# Antibody Fv variants against a Mesorhizobium DUF2188 domain-containing protein

Target sequence: MPGDRFECLKEDSGNWMVWDHKGGAPAKLGGAELRGQDRHRAEIARDILRRIFRTNPDTTRSDPSDA

Starting Fv: VH: QVQLVQSGAEVKKPGASVKVSCKASGYTFTGYEINWMRQAPGQGLEWMGWIHPMFGVTKYADKFQGRVTFTLDTSISTAYMELSRLRSDDTAVYYCARSVSPSSYGLAYWGQGTLVTVSS VL: DVVMTQSPLSLPVTLGQPASISCRSSQSLVDDDGDNYLHWYLQKPGQSPQLLIYKASNRFSGVPDRFSGSGSGTDFTLKISRVEAEDVGVYYCMQSLQAPSTFGQGTKLEIK

A model of the two together, with the target as the first chain:
Amino acid sequence: MPGDRFECLKEDSGNWMVWDHKGGAPAKLGGAELRGQDRHRAEIARDILRRIFRTNPDTTRSDPSDA
Amino acid sequence: QVQLVQSGAEVKKPGASVKVSCKASGYTFTGYEINWMRQAPGQGLEWMGWIHPMFGVTKYADKFQGRVTFTLDTSISTAYMELSRLRSDDTAVYYCARSVSPSSYGLAYWGQGTLVTVSS
Amino acid sequence: DVVMTQSPLSLPVTLGQPASISCRSSQSLVDDDGDNYLHWYLQKPGQSPQLLIYKASNRFSGVPDRFSGSGSGTDFTLKISRVEAEDVGVYYCMQSLQAPSTFGQGTKLEIK
Repeated sequence: MPGDRFECLKEDSGNWMVWDHKGGAPAKLGGAELRGQDRHRAEIARDILRRIFRTNPDTTRSDPSDA
Repeated sequence: QVQLVQSGAEVKKPGASVKVSCKASGYTFTGYEINWMRQAPGQGLEWMGWIHPMFGVTKYADKFQGRVTFTLDTSISTAYMELSRLRSDDTAVYYCARSVSPSSYGLAYWGQGTLVTVSS
Repeated sequence: DVVMTQSPLSLPVTLGQPASISCRSSQSLVDDDGDNYLHWYLQKPGQSPQLLIYKASNRFSGVPDRFSGSGSGTDFTLKISRVEAEDVGVYYCMQSLQAPSTFGQGTKLEIK
């Protein structure tokens, strides 16, 4: 589903990450992979990414740091 | 109760810079982006961009490219907008605003506005 | 940039009568989830704008139910079922789908 590109996943450590289903890899924001986050930070990062990519849903770019 | 309180009016000369503050209260500051708008006297609203406090991610309208900078001080829940190389057509009321929710982007809560007057 | 066009730009209304404001965008405002990123604001004289309707049809908390929004894609309407004196001001539509976010020119509602 289009709105499901970015997903918060719980890591084995108990921390959280944001997964990019289109890229098949951890999502990036500001040049860094979104791993090792507390849940609240992961959810905020996912929501930022959803906003950025909502306006250009067909992009293959994995890091929107210039957005 | 969500509240955005802006710094006071400014009078500037052409070529100067201005920095407007927007102090947030009544919600988790890092949970929502802050949008900046302006309104020239007697005219409509113009969007300048947004900043999200959690990661410092910014988006600027191309019109302000290279002249506007959004910054934060999360320790005091405050956002800043700095506009440089001012000219007379930058005279406007400047507003900060917060969205309804992270996904809606309707601007639910507005600061009271800050008049910036640019004149020689 | 997405151009937002409001009509009418001036709207004199008799107290207690309905009012309708149109907003047309130069591009579709529907995202891939089917939501319309079109919002309505009222700016009363001397005040900051206040949100009325977000995402085309959702009434913001505290907004009277005489305000309603409708439309999809490129054509949107704000309706006031019975205009009251406190409704005087300038109404703006705004799109937030594409950066830069853009506003309509405003519709000045006044009691005749």

The site on this DUF2188 domain-containing protein was a helical stretch from His40 to Ile52, flanked by loop residues Leu29 and Leu34 and by a loop from Arg54 to Asp58. It offered a hydrophobic patch around Leu29, Ile44 and Ile48, with the charged Arg41, Asp47 and Arg51 nearby.

Binder residues are marked HC (heavy chain) or LC (light chain), and unmarked residues belong to the target. Numbering is sequential along each chain. The parent is the best design at each point. Structures and outcomes alike were computed, so every verdict came from a prediction and none from an assay.

1. Bottom line on HC G31L + LC L97Y: improved predicted binding. In CDR-L3, LC Tyr97 kept the leucine's contact with Arg54 and added a backbone hydrogen bond to it. HC Leu31 in CDR-H1 only grazed His40 and Ile44, much as the glycine had grazed Ile44. The new bond was a plausible cause, though not an isolated one. Both replacements were carried forward.

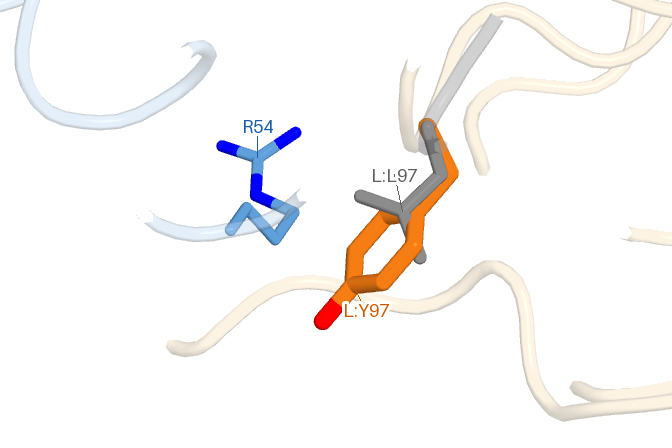
LC L97Y beside target Arg54, with the old side chain gray, the new one orange and the target blue. Throughout, dashed lines are the polar contacts of just the one model drawn; the text counts only contacts that most of the models share.

2. The binder bearing HC P102L + LC Y97K was predicted to engage the target less tightly than the parent. In CDR-H3, HC Leu102 traded the proline's contact with Ile44 for Asp47, Ile48 and Arg51, including a backbone hydrogen bond to Arg51. LC Lys97 lost the tyrosine's hold on Arg54 and only brushed that residue and Thr55. A positive charge beside an arginine may have outweighed the gains. The parent stayed.

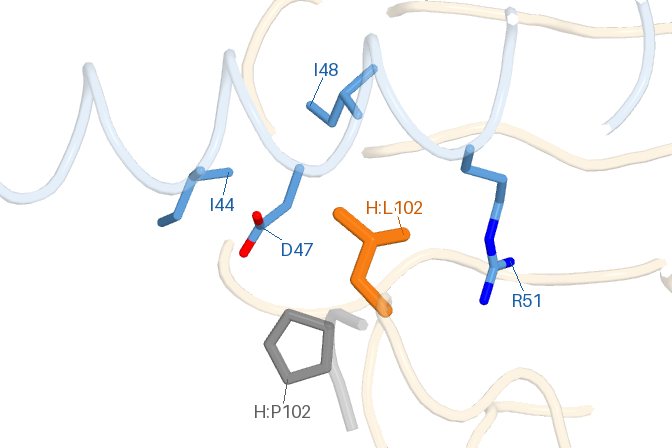
HC P102L with target Ile44, Asp47, Ile48 and Arg51.

3. Change: HC P102F + LC A99L. Predicted effect on the binder's hold: neither tighter nor looser. HC Phe102 kept Ile44 and reached His40, while LC Leu99 retained a backbone hydrogen bond to Thr55 and lay against Arg51 and Ile52. The extra contact brought no clear benefit, and neither replacement was kept.

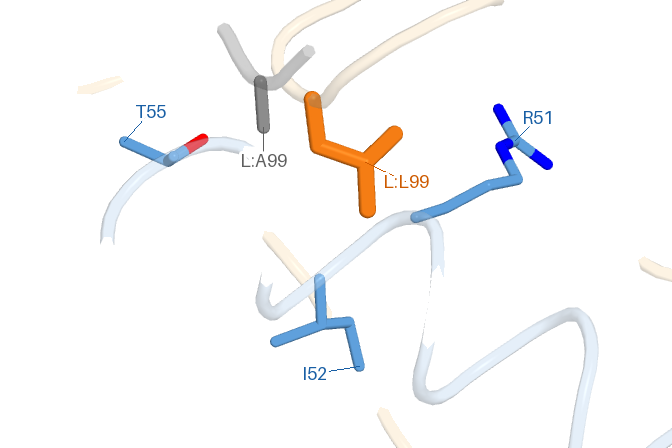
LC A99L with target Arg51, Ile52 and Thr55.

4. Grafting HC P102W + LC A99K onto the parent loosened its modelled grip. HC Trp102 touched His40, Ile44 and Asp47 and hydrogen-bonded to the last, but LC Lys99 lost the backbone bond to Thr55. Lysine may have suited this arginine-rich region poorly, although a cost from the bulky tryptophan could not be excluded. Both were dropped.

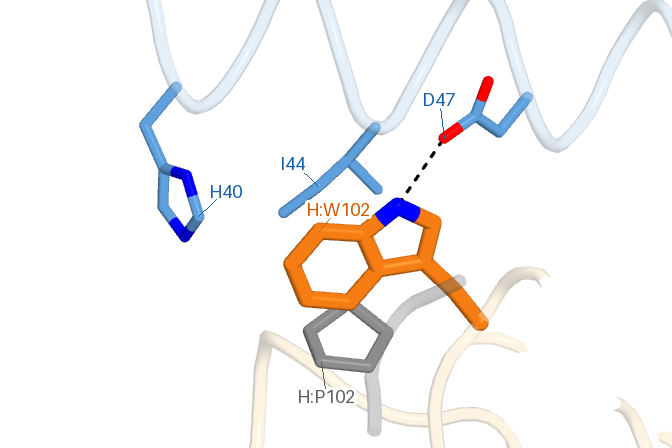
HC P102W with target His40, Ile44 and Asp47.

5. Bottom line on HC F55R + HC Y105R: far poorer predicted binding. In the parent, HC Phe55 of CDR-H2 sat among Leu29, Arg41, Ile44, Ala45 and Ile48, and HC Tyr105 of CDR-H3 rested on Arg51. The variant could not be placed reliably and was discarded. Putting positive charges at a hydrophobic patch and next to an arginine was probably unfavorable.

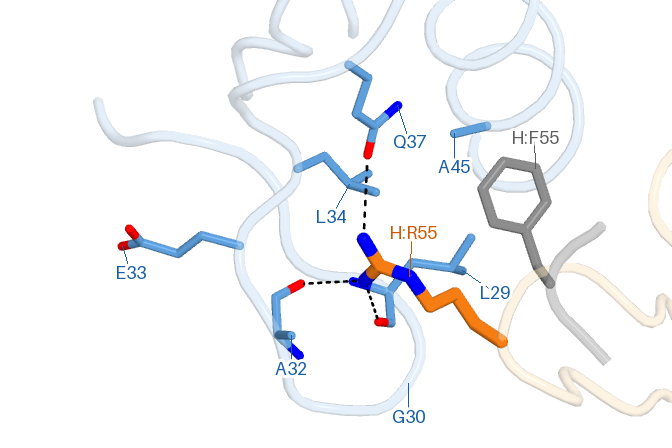
HC F55R with target residues including Leu29, Leu34 and Ala45.

6. The binder bearing HC M54G + LC Q98Y was predicted to engage the target far more tightly than the parent. HC Met54 had leaned on Arg41 and Ile44, whereas the glycine made a backbone hydrogen bond to Arg41. LC Tyr98 spread along Arg54 through Pro57, a loop the glutamine had only skimmed. The pose shifted, bringing LC Gln27 against Pro57 and into a hydrogen bond with Asp58, while HC His52 left Ile44. Either replacement could have driven this reseating, and the design became the parent.

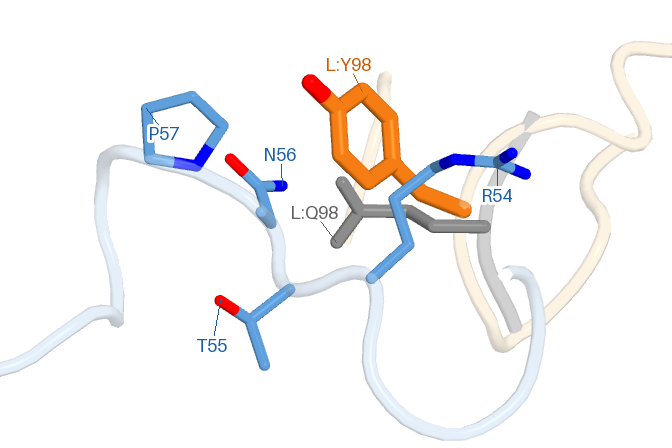
LC Q98Y with target Arg54, Thr55, Asn56 and Pro57.

7. Change: HC L31G. Predicted effect on the hold: essentially none. Neither residue made a lasting contact with the target. The leucine therefore looked dispensable in this pose, which hinted that LC Tyr97 had mattered more in design 1. The parent kept HC Leu31.

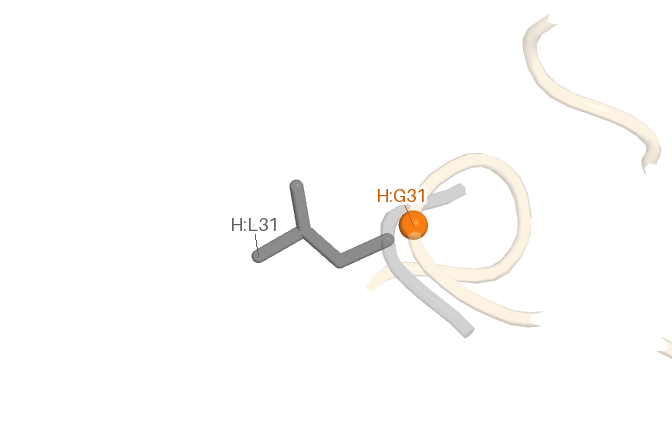
HC L31G, with no target residue near enough to be drawn.

8. Grafting HC F55W + LC D32A onto the parent weakened its predicted grip. HC Trp55 reached the same residues as the phenylalanine, but the backbone bond from HC Gly54 to Arg41 disappeared. LC Ala32 in CDR-L1 removed a like charge near Asp4, which would ordinarily help. Suspicion thus fell on the larger ring disturbing its neighbor. Neither replacement was kept.

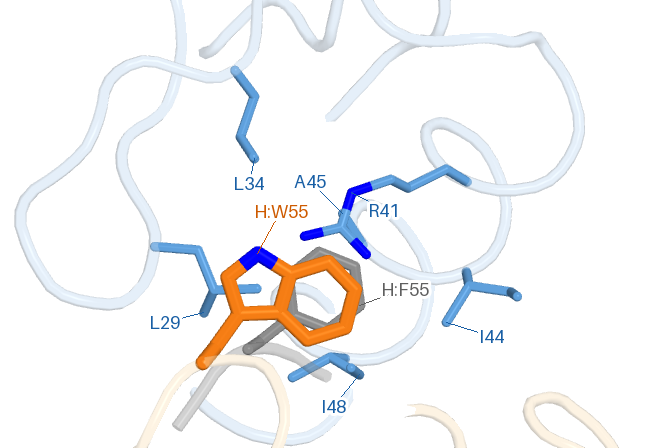
HC F55W with target Leu29, Arg41, Ile44 and Ile48.

9. Bottom line on HC F55V + HC A108S: much poorer computed binding. No dependable pose emerged. HC Ala108 had made no stable contact, so the likelier cause was valine being too short to cover the patch under the phenyl ring. The parent stayed.

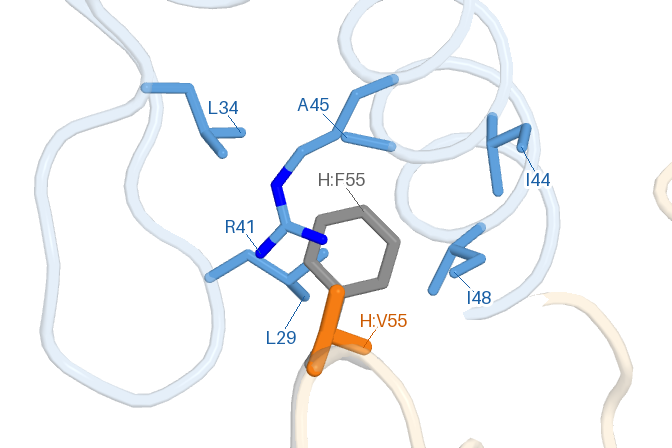
HC F55V laid onto the parent's pose, near target Leu29, Ile44 and Ile48.

10. The binder bearing LC P100S was predicted to engage the target more tightly than the parent. Neither proline nor serine touched the target steadily, so the effect appeared indirect. Next door, LC Ala99 gained contact with Ile52, while LC Tyr98 gave up Pro57. Removing proline's backbone constraint may have let CDR-L3 settle against the helix. This design became the parent.

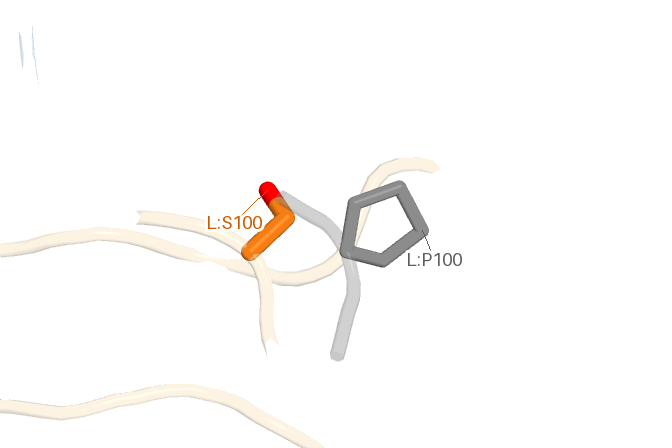
LC P100S, with no target residue within drawing range.

11. Change: HC W50Y + HC F55D. Predicted effect on the hold: far looser. HC Trp50 had lain against Arg51, and HC Phe55 had covered the hydrophobic patch, by now including Leu34. The variant's placement was too uncertain to read contacts from. Burying aspartate among nonpolar side chains would be costly, and the smaller ring at HC position 50 may have added to the loss. Both were rejected.

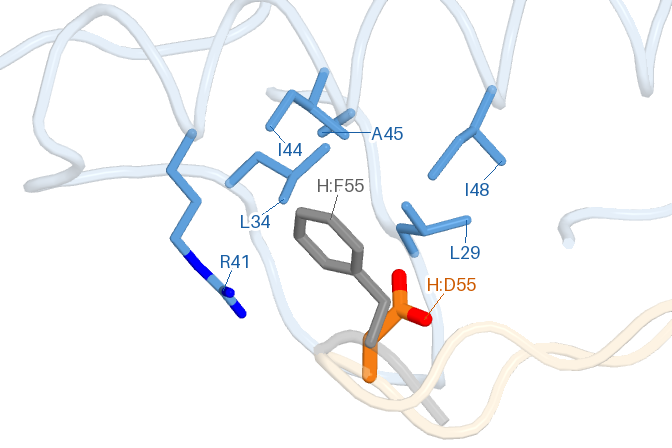
HC F55D laid onto the parent's pose, near target Leu29, Leu34, Ile44 and Ile48.

12. Grafting HC F55I + LC A99W onto the parent greatly loosened its modelled grip. HC Ile55 stayed on the patch but no longer reached Leu34 or Ala45. LC Trp99 kept Ile52 but lost the alanine's contact and backbone-to-backbone hydrogen bond with Arg51. The bond from HC Ser103 to Asp47 also went. Too little side chain at one position and too much at the other may both have hurt, and the parent stayed.

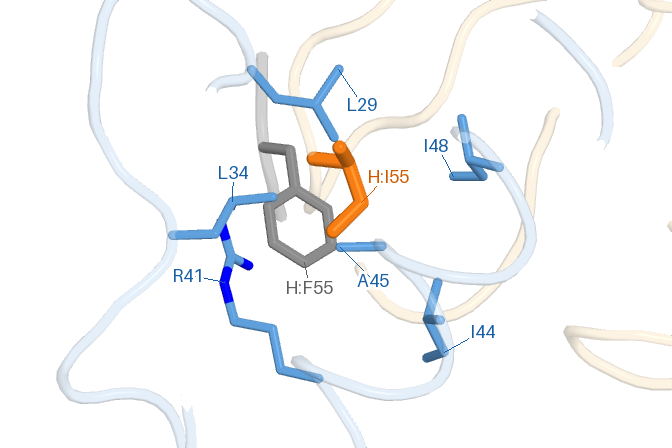
HC F55I with target Leu29, Leu34, Ile44, Ala45 and Ile48.

13. Bottom line on HC L31D + LC Y98Q: predicted binding about unaffected. HC Asp31 grazed Ile44 as the leucine had. LC Gln98 kept Arg54 and touched Thr55 in place of Asn56, and HC His52 regained Ile44. Tolerance of the returning glutamine suggested that HC Gly54 had mattered more in design 6, though no design tested it alone. The parent was retained.

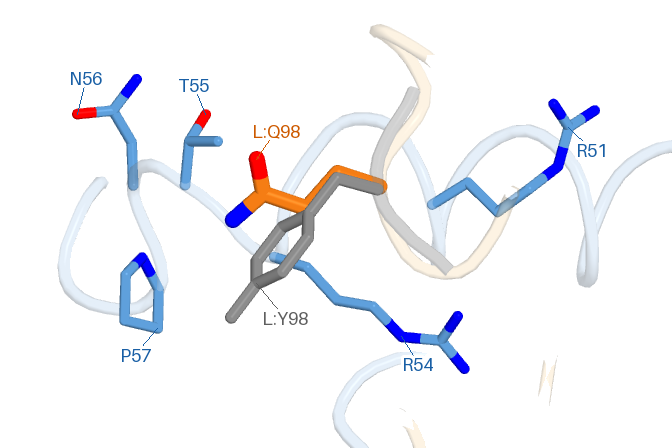
LC Y98Q with target Arg51 and Arg54 through Pro57.

14. The binder bearing HC S103D + LC Y98F was predicted to engage the target about as tightly as the parent. HC Asp103 exchanged a hydrogen bond to Asp47 for a like charge beside it, and LC Phe98 lay on Arg54 and Thr55 instead of Arg54 and Asn56. The contacts did not explain why the paired acids were tolerated. Neither replacement was adopted.

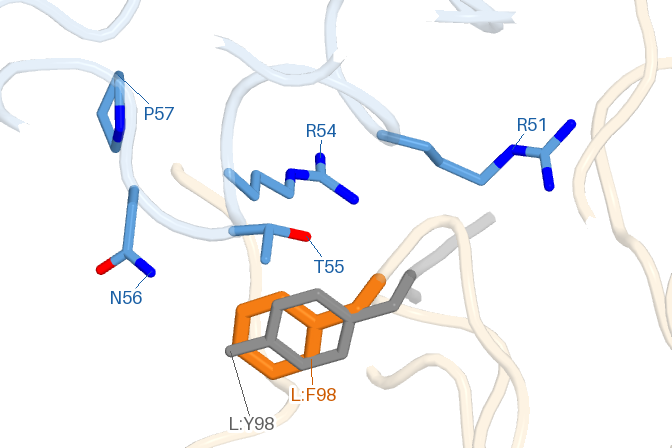
LC Y98F with target Arg51 and Arg54 through Pro57.

15. Change: HC F55V alone. Predicted effect on the hold: far looser. Valine kept Leu29 and Ile48 but lost Leu34, Arg41, Ile44 and Ala45. Farther off, HC Ser103 lost its bond to Asp47 and LC Tyr98 left Asn56. This isolated the position's importance and suggested that hydrophobicity without the ring's reach was insufficient. HC Phe55 stayed.

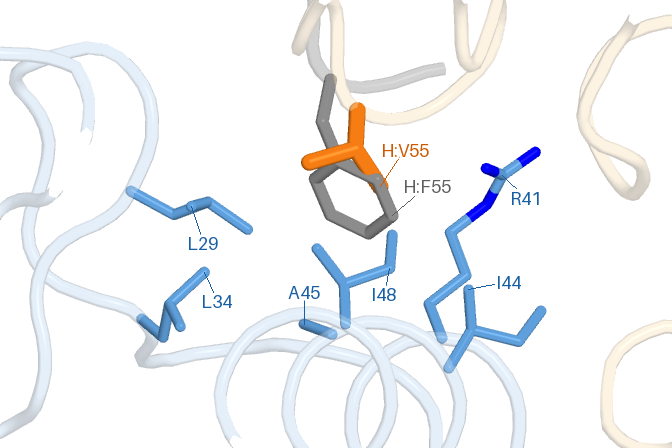
HC F55V with target Leu29, Leu34, Arg41, Ile44, Ala45 and Ile48.

16. Grafting HC Y105Q + LC D31H onto the parent loosened its predicted grip. HC Gln105 hydrogen-bonded to Arg51 where the tyrosine had rested against it, and HC Ser103 lost its bond to Asp47. LC His31 gave up the aspartate's faint contact with Arg54. An aromatic face may have suited Arg51 better, but losing an acid near Arg54 could also have counted. Both were dropped.

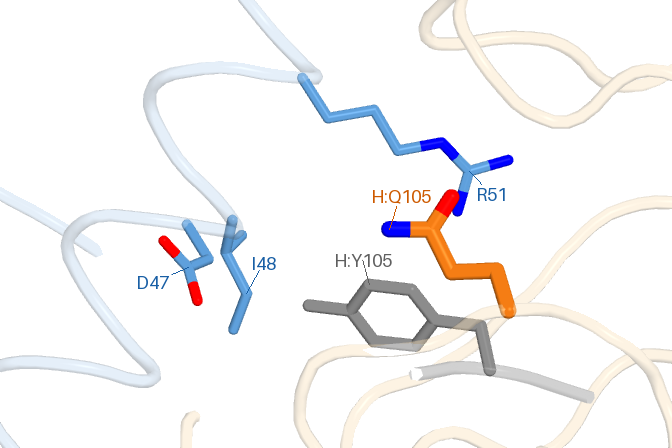
HC Y105Q with target Asp47, Ile48 and Arg51.

17. Bottom line on HC F55L + LC A99S: far poorer predicted binding. HC Leu55 held Leu29, Ala45 and Ile48 but missed Leu34, Arg41 and Ile44. LC Ser99 kept Ile52 while its backbone bond moved from Arg51 to Arg54. New backbone bonds from LC Ser96 and LC Tyr98 to Arg51 did not rescue the design, probably because the patch was again underfilled. The parent stayed.

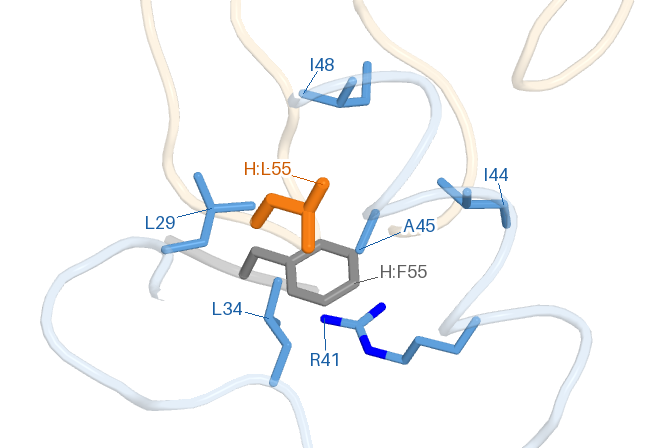
HC F55L with target Leu29, Leu34, Arg41, Ile44, Ala45 and Ile48.

18. The binder bearing HC E33G + HC Y105F was predicted to engage the target less tightly than the parent. HC Phe105 still rested on Arg51, but glycine removed the salt bridge from HC Glu33 to that residue, and HC Trp50 moved from Arg51 to Ile48. LC Ser96 and LC Tyr98 gained backbone bonds to Arg51. The missing charge pair was the likelier cause, and neither replacement was kept.

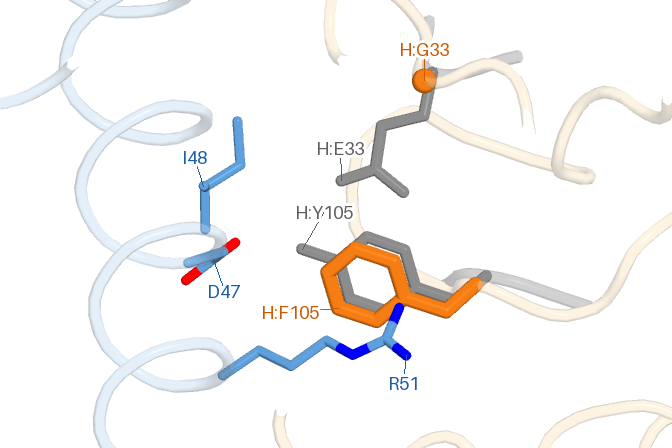
HC E33G + HC Y105F with target Asp47, Ile48 and Arg51.

The best overall was design 10, carrying HC G31L + HC M54G + LC L97Y + LC Q98Y + LC P100S. Its predicted binding was far better than that of the start, and its interface was modelled with moderate confidence.

Final Fv: VH: QVQLVQSGAEVKKPGASVKVSCKASGYTFTLYEINWMRQAPGQGLEWMGWIHPGFGVTKYADKFQGRVTFTLDTSISTAYMELSRLRSDDTAVYYCARSVSPSSYGLAYWGQGTLVTVSS VL: DVVMTQSPLSLPVTLGQPASISCRSSQSLVDDDGDNYLHWYLQKPGQSPQLLIYKASNRFSGVPDRFSGSGSGTDFTLKISRVEAEDVGVYYCMQSYYASSTFGQGTKLEIK

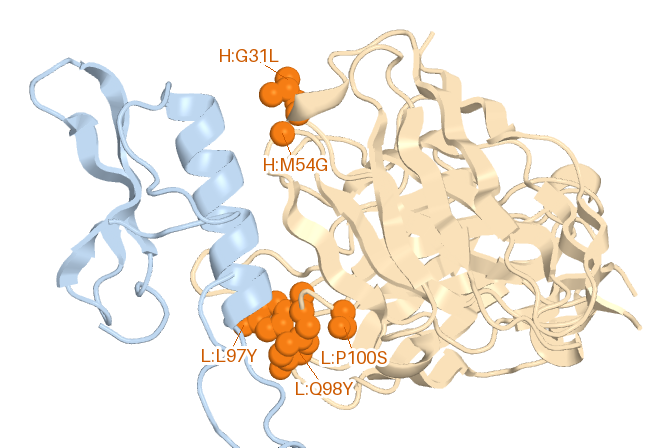
The final complex, with the target pale blue, the binder pale orange and side chains that differ from the start as orange spheres.

Above all, the predictions favored phenylalanine at HC position 55, spanning the patch formed by Leu29, Leu34 and the helix. Every design with an aliphatic, charged or larger residue there ranked lower. Around Arg51 they favored an acid, HC Glu33, together with the aromatic HC Trp50 and HC Tyr105, although that evidence came from paired replacements. Glycine at HC position 54, with its backbone bonded to Arg41, accompanied the largest gain.

In CDR-L3, the predictions favored LC Tyr97 against Arg54, the small LC Ala99 against Arg51 and Ile52, and serine over proline at LC position 100. HC position 31 and LC position 98 tolerated several side chains. The changes to avoid were replacing HC Phe55, stripping Arg51 of its acidic or aromatic partners, and placing positive charges beside the target's arginines.